Antibody variants against liver-type fatty acid-binding protein

Liver-type fatty acid-binding protein is a small carrier of fatty acids and other greasy molecules inside cells. It was the target for a ranked series of variants of an antibody Fv. All the structures and binding outcomes described here were predicted by computer, not measured.

Target sequence: MAFNGKYELQSQENLEAFMKAIGFPDDLIQKGKDVKSVTEFVQNGNHFVVTTTSGPRVQRNEFTVGEEAELETMTGEKIKTTVNLVDGKLVANLKGVTSVTEVSGDLLIDVLTLNDIVFKRTSKRI

Starting Fv: VH: EVQLVQSGAEVKKPGASVKVSCKASGYFFFMSLIHWVRQAPGQGLEWIGGIEPQLDFTIYRRKFQGRVTMTADTSTSTVYMELSSLRSEDTAVYYCARNSLGALEYWGQGTLVTVSS VL: DVQVTQSPSSLSASVGDRVTITCRSSQSYDPSDGNNFLSWYLHKPGKAPQLLIYEVSKRASGVPDRFSGSGSGTDFTLTISSLQPEDFATYYCMQNYNGRYTFGQGTKVEIK

Predicted starting complex, target first:
């Protein structure tokens, strides 16, 4: 399955602008730059279990494409939404943030859009 | 859905300390700034400070610097606010609240702290 | 620290009235600081405060459209277009400047 594997975060583009938009102070934004994370995808057809480990925190999201699921946002809020598969990309709306996730070669690419801010996370298969 | 559940009311003598807890359910600590706000009888809302536990970050209102300590236990998703050298004017309802898009969207139920001789 | 002055301190109104509350911040919004994080809250005795407006003019989830926020620079306004029985409460504005929060003194809205 195209998404299966473990991915280690390599880079984050526009992290500061994104953290400012969600109301974080400058000192906290600087600390957020050093966050390390590993994301694991377990895909079986249209069913996904996605586990992200960032320090002591483990976030687990389970969903089936096209079906409403309760997902945990990047900021920890649980919301009901539907993840769709569009042109090989996972697309969801999470409380005003549009999330587009794809695999390109050995890279996992997450693009989060809030208003005019485009936050891009790139992780590498390990 | 985020729920913040606080510890119960406290009665303290002047000069003592109080430690109030705030347990988050439906929520984890990553990129999550929890603030403390109080309201004394007949007074308005007053910000005390905030904590982001995963990044070991705290920020305190200058008025409380030296008397307040905020800590967390990430294994139980609980933050704590400890206020020392209590005075009668510290009698208030203490709230924890979570930052959402630069505002305080989720609030605990409040904890009454009474300081009396 | 940023100072926030709210006016009036109290008012009396009837159901159906248009209510306007003002908030003045000692710190003007600077675009290099990101968004303007001025927010408005409703507070009733024995209950936790409730967020009404964030980022000057955006309604929080579940907040009726009779509540609106506006303003720029140092001057901000909360408007209730047609007061309802459940709107009798104390209202607070709050300025968030780089993670440091300052509340206004509050405005008590009482039934006439």

The site spanned a helical region, roughly M19 to G32, and neighboring strands and loops bearing the charged R57, E72, E77 and K95. Target residues appear without a prefix, while H: and L: mark the antibody's heavy and light chains, each numbered sequentially. Every design was compared with its parent, the best design up to that point.

The first design, L:N98H in CDR-L3, scored about level with the starting Fv. Asparagine had rested against P25 and D26 and hydrogen-bonded to the D26 backbone, whereas histidine only grazed them. A new bond from L:N35 to the F24 backbone may have compensated. The swap was not kept.

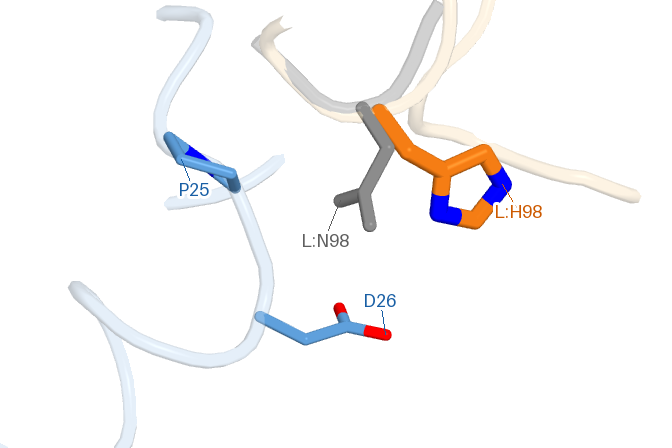
L:N98H beside P25 and D26, with the old side chain in gray, the new one in orange and target residues in blue. Here and below, any dashes link polar atoms that lie close in one sampled model; the text goes by what most predictions agree on, which may be fewer bonds.

Pairing H:Y106N with L:K58R left predicted binding essentially unchanged, and the parent stayed. The tyrosine had lain against E77 and hydrogen-bonded to E77 and K95, while the shorter asparagine held no steady contact. At L:58, either basic residue only brushed N115. The contacts did not explain why losing the tyrosine cost so little.

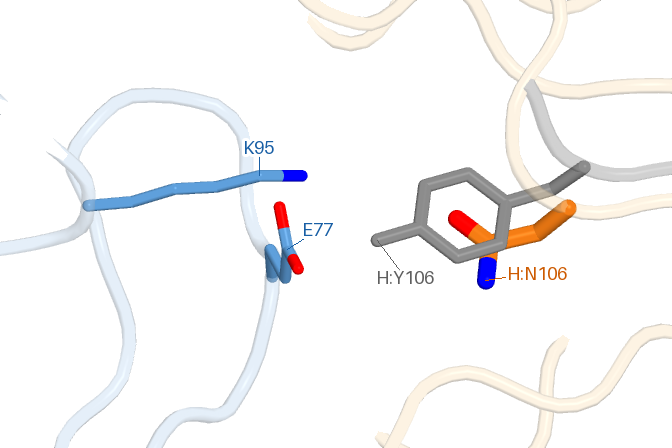
H:Y106N with target residues E77 and K95.

The design combining H:R98Q and L:G99W scored far below the parent and was dropped. The arginine had bonded to the T75 backbone, and the glycine had sat at the edge of P25. The new complex could not be modelled reliably. Tryptophan may have been too bulky for a glycine's place, or the positive charge may have mattered, but neither swap was tested alone.

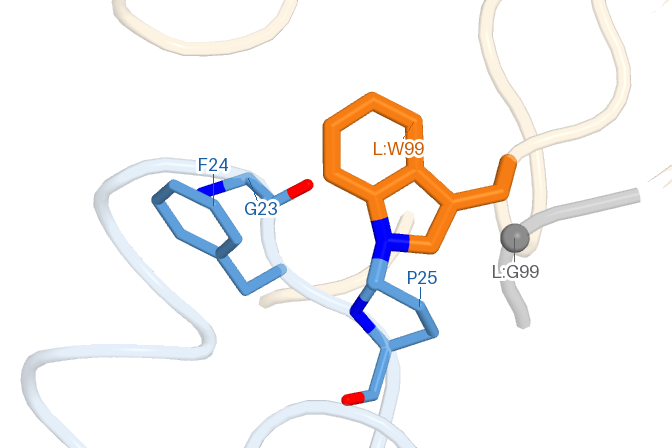
L:G99W near G23, F24 and P25.

H:R98K, in CDR-H3, came out about even in the prediction. Lysine preserved the hydrogen bond to the T75 backbone and formed a salt bridge with E77. Another long, positive side chain thus seemed an adequate substitute, though the parent kept its arginine.

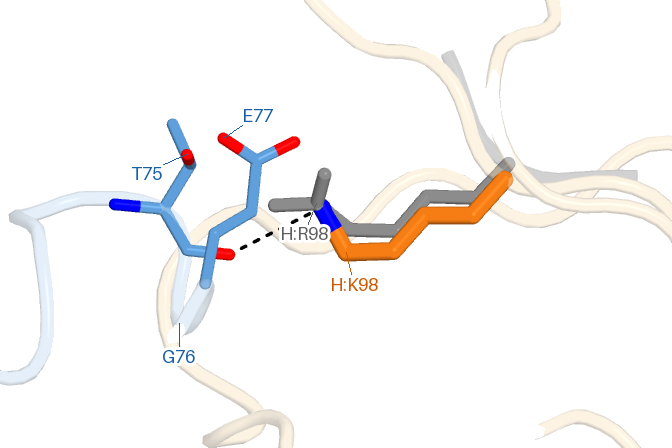
H:R98K alongside T75, G76 and E77.

With H:D56L in CDR-H2, predicted binding was much the same as the parent's. A backbone hydrogen bond to K31 gave way to a glancing contact. Elsewhere H:L55 came off L28 and H:F29 settled against E72. This design was also set aside.

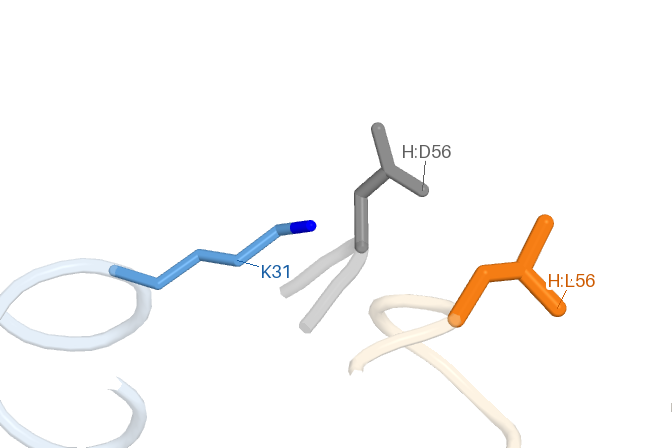
H:D56L next to target residue K31.

L:N35W in CDR-L1 made neither a better nor a poorer predicted binder. Asparagine had scarcely reached A21, while tryptophan spread across K20, A21, N115 and I117, and H:Y27 picked up contact with E72. Covering more surface was not enough to displace the parent.

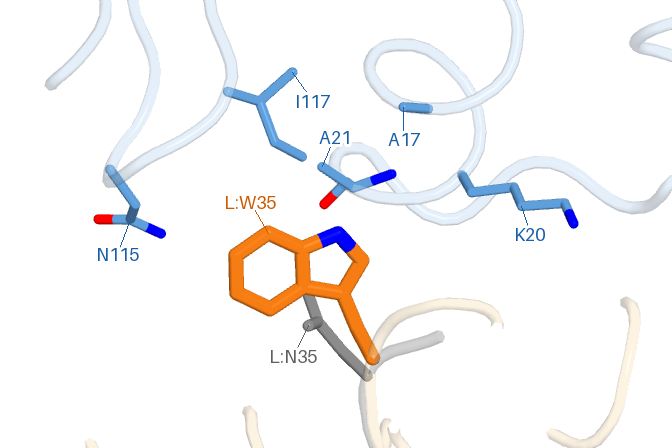
L:N35W among A17, K20, A21, N115 and I117.

H:F28T in CDR-H1 was predicted to improve binding, and this design became the parent. Phenylalanine had leaned on R57, Q59 and E72, a very polar setting for an aromatic ring. Threonine hydrogen-bonded to E72, and its backbone paired with that of G76. Further bonds appeared between the H:G26 and K78 backbones, from H:R98 to T75, and from L:K58 to N115. A small polar residue probably let the loop lie closer along the target strand.

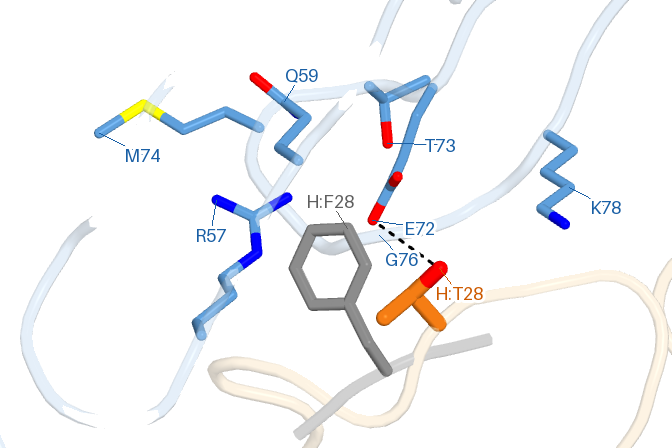
H:F28T with nearby target residues including R57, Q59, E72 and G76.

Together, H:T28S and H:E105D came out behind this new parent in the prediction and were discarded. Serine still bonded to E72, but the backbone pairings with G76 and K78 disappeared, as did the packing of H:V2 and H:Y27 against E77. The shorter aspartate lost glutamate's salt bridge to K95 and sat near the similarly negative E77. Either swap could have been responsible, and new light-chain contacts with A21 and I22 did not make up the difference.

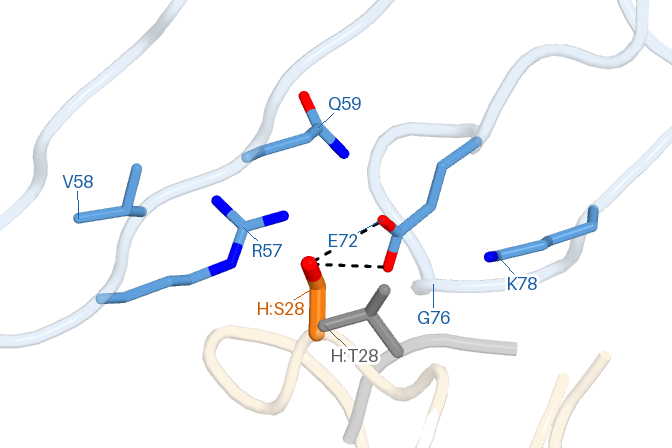
H:T28S amid R57, Q59, E72, G76 and K78.

Predicted binding was weaker with H:D56W, so aspartate stayed. Tryptophan gave up the backbone bond to K31 and hardly met the target. Leucine had lost the same bond without penalty, so that loss alone did not explain the result.

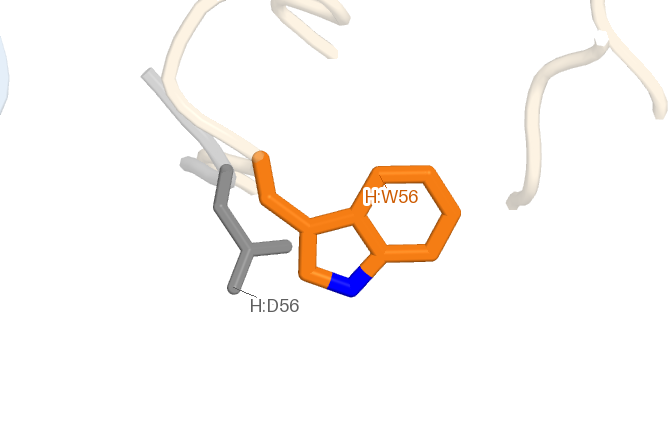
H:D56W, with no target residue close enough to be drawn.

Combining H:E105D with L:F37R gave a poorer predicted binder, which was not carried forward. Aspartate again lacked the K95 salt bridge and lay near E77. The light-chain phenylalanine had covered A21 and G23, whereas arginine kept A21 and bonded to the K20 backbone. Hydrogen bonds from H:R98 to T75 and H:Y106 to E77 were also lost. Two setbacks sharing H:E105D cast suspicion on it without isolating it.

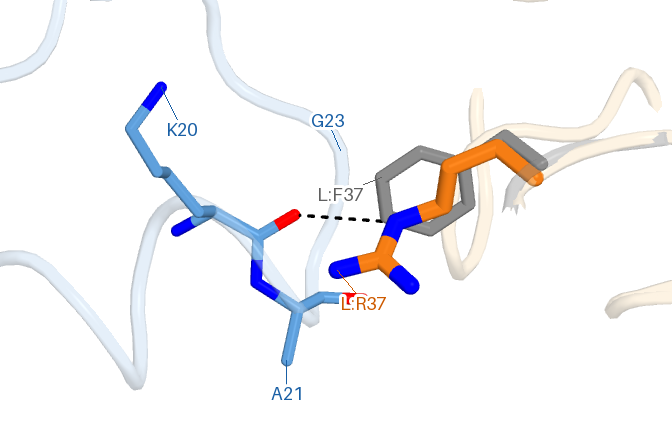
L:F37R beside K20, A21 and G23.

H:G26F scored on a par with the parent, which remained in place. Phenylalanine found no lasting contact, and glycine's backbone bond to K78 was gone. H:T28 traded its bonds to E72 and G76 for contacts with M74 and T75, while H:F29 reached T52. The loop seemed to have found a comparable alternative fit.

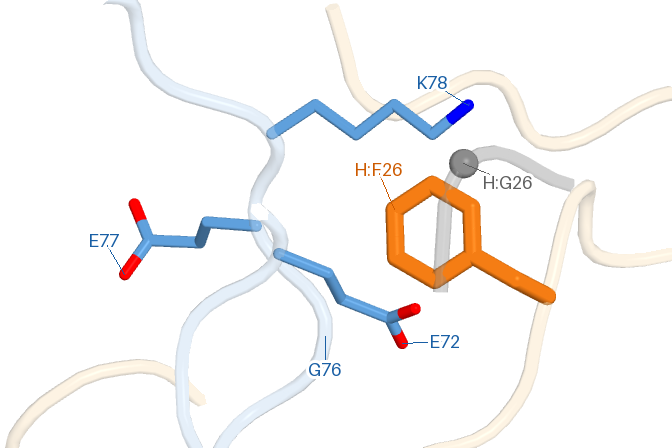
H:G26F near E72, G76, E77 and K78, with the old binder laid onto the new pose.

The design carrying H:F30S and H:L55F scored above the parent and replaced it. At H:30, a ring lying against R57 became a serine that only skimmed R57 and T75. At H:55, leucine had touched L28 and K31, and phenylalanine extended that footprint to G32 and V35. Backbone bonds to K31 and K78 were lost. The broader ring plausibly suited this largely nonpolar patch, where G32 has no side chain to crowd it, but the credit belonged to the pair.

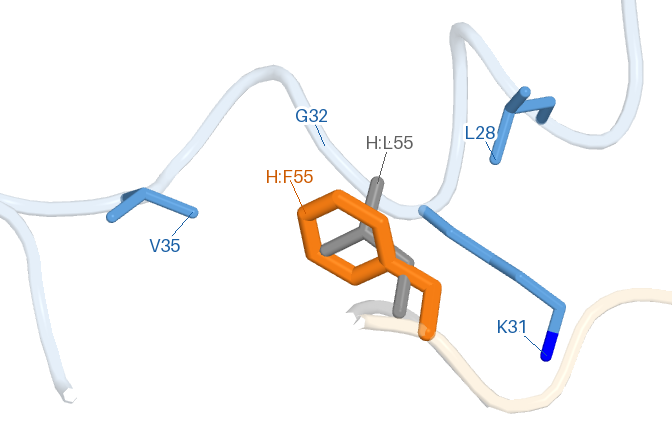
H:L55F with L28, K31, G32 and V35.

Predicted binding was stronger with H:S100F in CDR-H3, and the swap was kept. In the parent, serine had only slight contact with I22 and K95. Phenylalanine lay against K95, whose long hydrocarbon stem probably offered the ring a nonpolar surface. The H:G26 bond to K78 and the H:Y27 contact with E77, both missing from the parent, also returned.

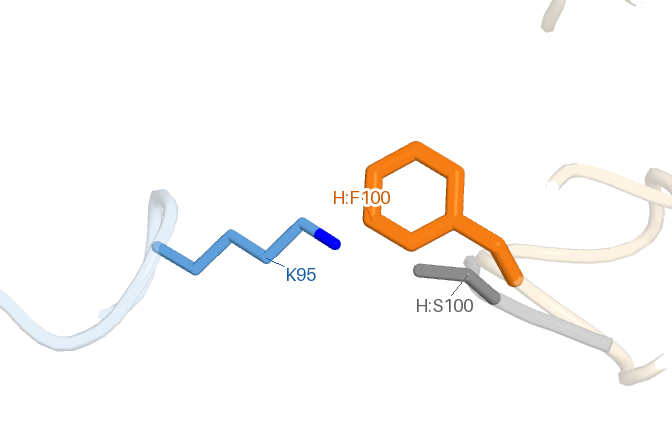
H:S100F next to target residue K95.

H:Y27E came out ahead in the prediction and became the parent. Tyrosine had rested on E77, while glutamate only skirted T75 through K78. H:T28 shifted its packing from G76 to E72, H:M31 gained contact with F24, and H:R98 lost a salt bridge to E77. The loop may have seated better, but the glutamate's own contacts offered no clear explanation.

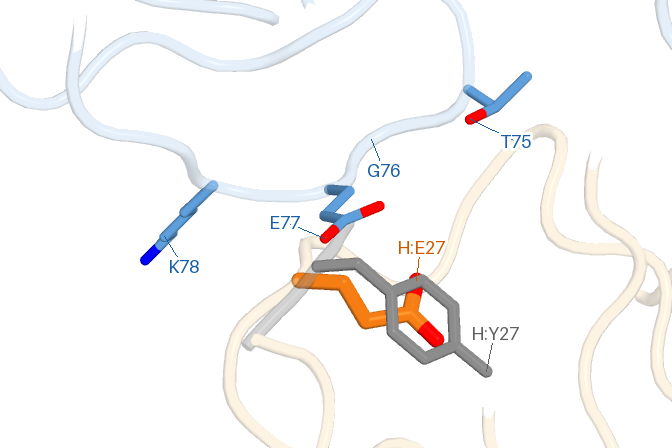
H:Y27E alongside T75, G76, E77 and K78.

Introducing H:T28R with H:S30D was predicted to impair binding, and neither was kept. Serine had by then formed a hydrogen bond to R57, which aspartate replaced with a salt bridge. Arginine made its own salt bridge to E72 and bonded to the V58 backbone, but it brought positive charge close to R57, and the backbone pairings with G76 and K78 vanished. Those costs may have outweighed the new charge pairs.

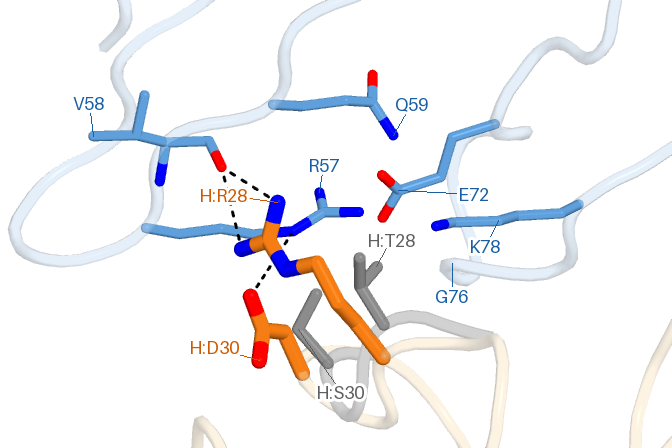
H:T28R and H:S30D among R57, V58, Q59, E72, G76 and K78.

The best design overall carried H:Y27E, H:F28T, H:F30S, H:L55F and H:S100F, with the light chain unchanged. It scored far above the starting Fv, and its interface was predicted with confidence.

Final Fv: VH: EVQLVQSGAEVKKPGASVKVSCKASGETFSMSLIHWVRQAPGQGLEWIGGIEPQFDFTIYRRKFQGRVTMTADTSTSTVYMELSSLRSEDTAVYYCARNFLGALEYWGQGTLVTVSS VL: DVQVTQSPSSLSASVGDRVTITCRSSQSYDPSDGNNFLSWYLHKPGKAPQLLIYEVSKRASGVPDRFSGSGSGTDFTLTISSLQPEDFATYYCMQNYNGRYTFGQGTKVEIK

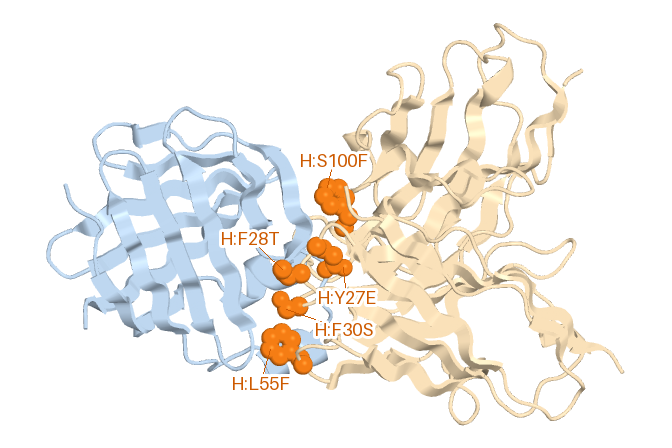
The whole final complex, with the target in pale blue, the binder in pale orange and side chains that differ from the start as orange spheres.

Along the target's strands, the predictions favored a small polar residue at H:28, where threonine bonded to E72 and its loop paired backbone to backbone with G76 and K78. They preferred glutamate to tyrosine at H:27, and serine at H:30 in company with phenylalanine at H:55. Aromatic rings suited the patch around L28 and K31, covered by H:F55 and H:F57, and the flank of K95, covered by H:F100. The best model also had a positive H:98 reaching the T75 backbone, H:E105 paired with K95, CDR-H3 backbone bonds to I22, and L:F37 against A21 and G23.

The predictions disfavored tryptophan at H:56 and, with the caveat that these came in pairs, serine or arginine at H:28, aspartate at H:30 or H:105, arginine at L:37, and above all H:R98Q with L:G99W. Extra surface or a new salt bridge did not reliably help. The favored binder put compact hydrogen-bonding residues against the polar strands and rings where there was nonpolar surface to cover.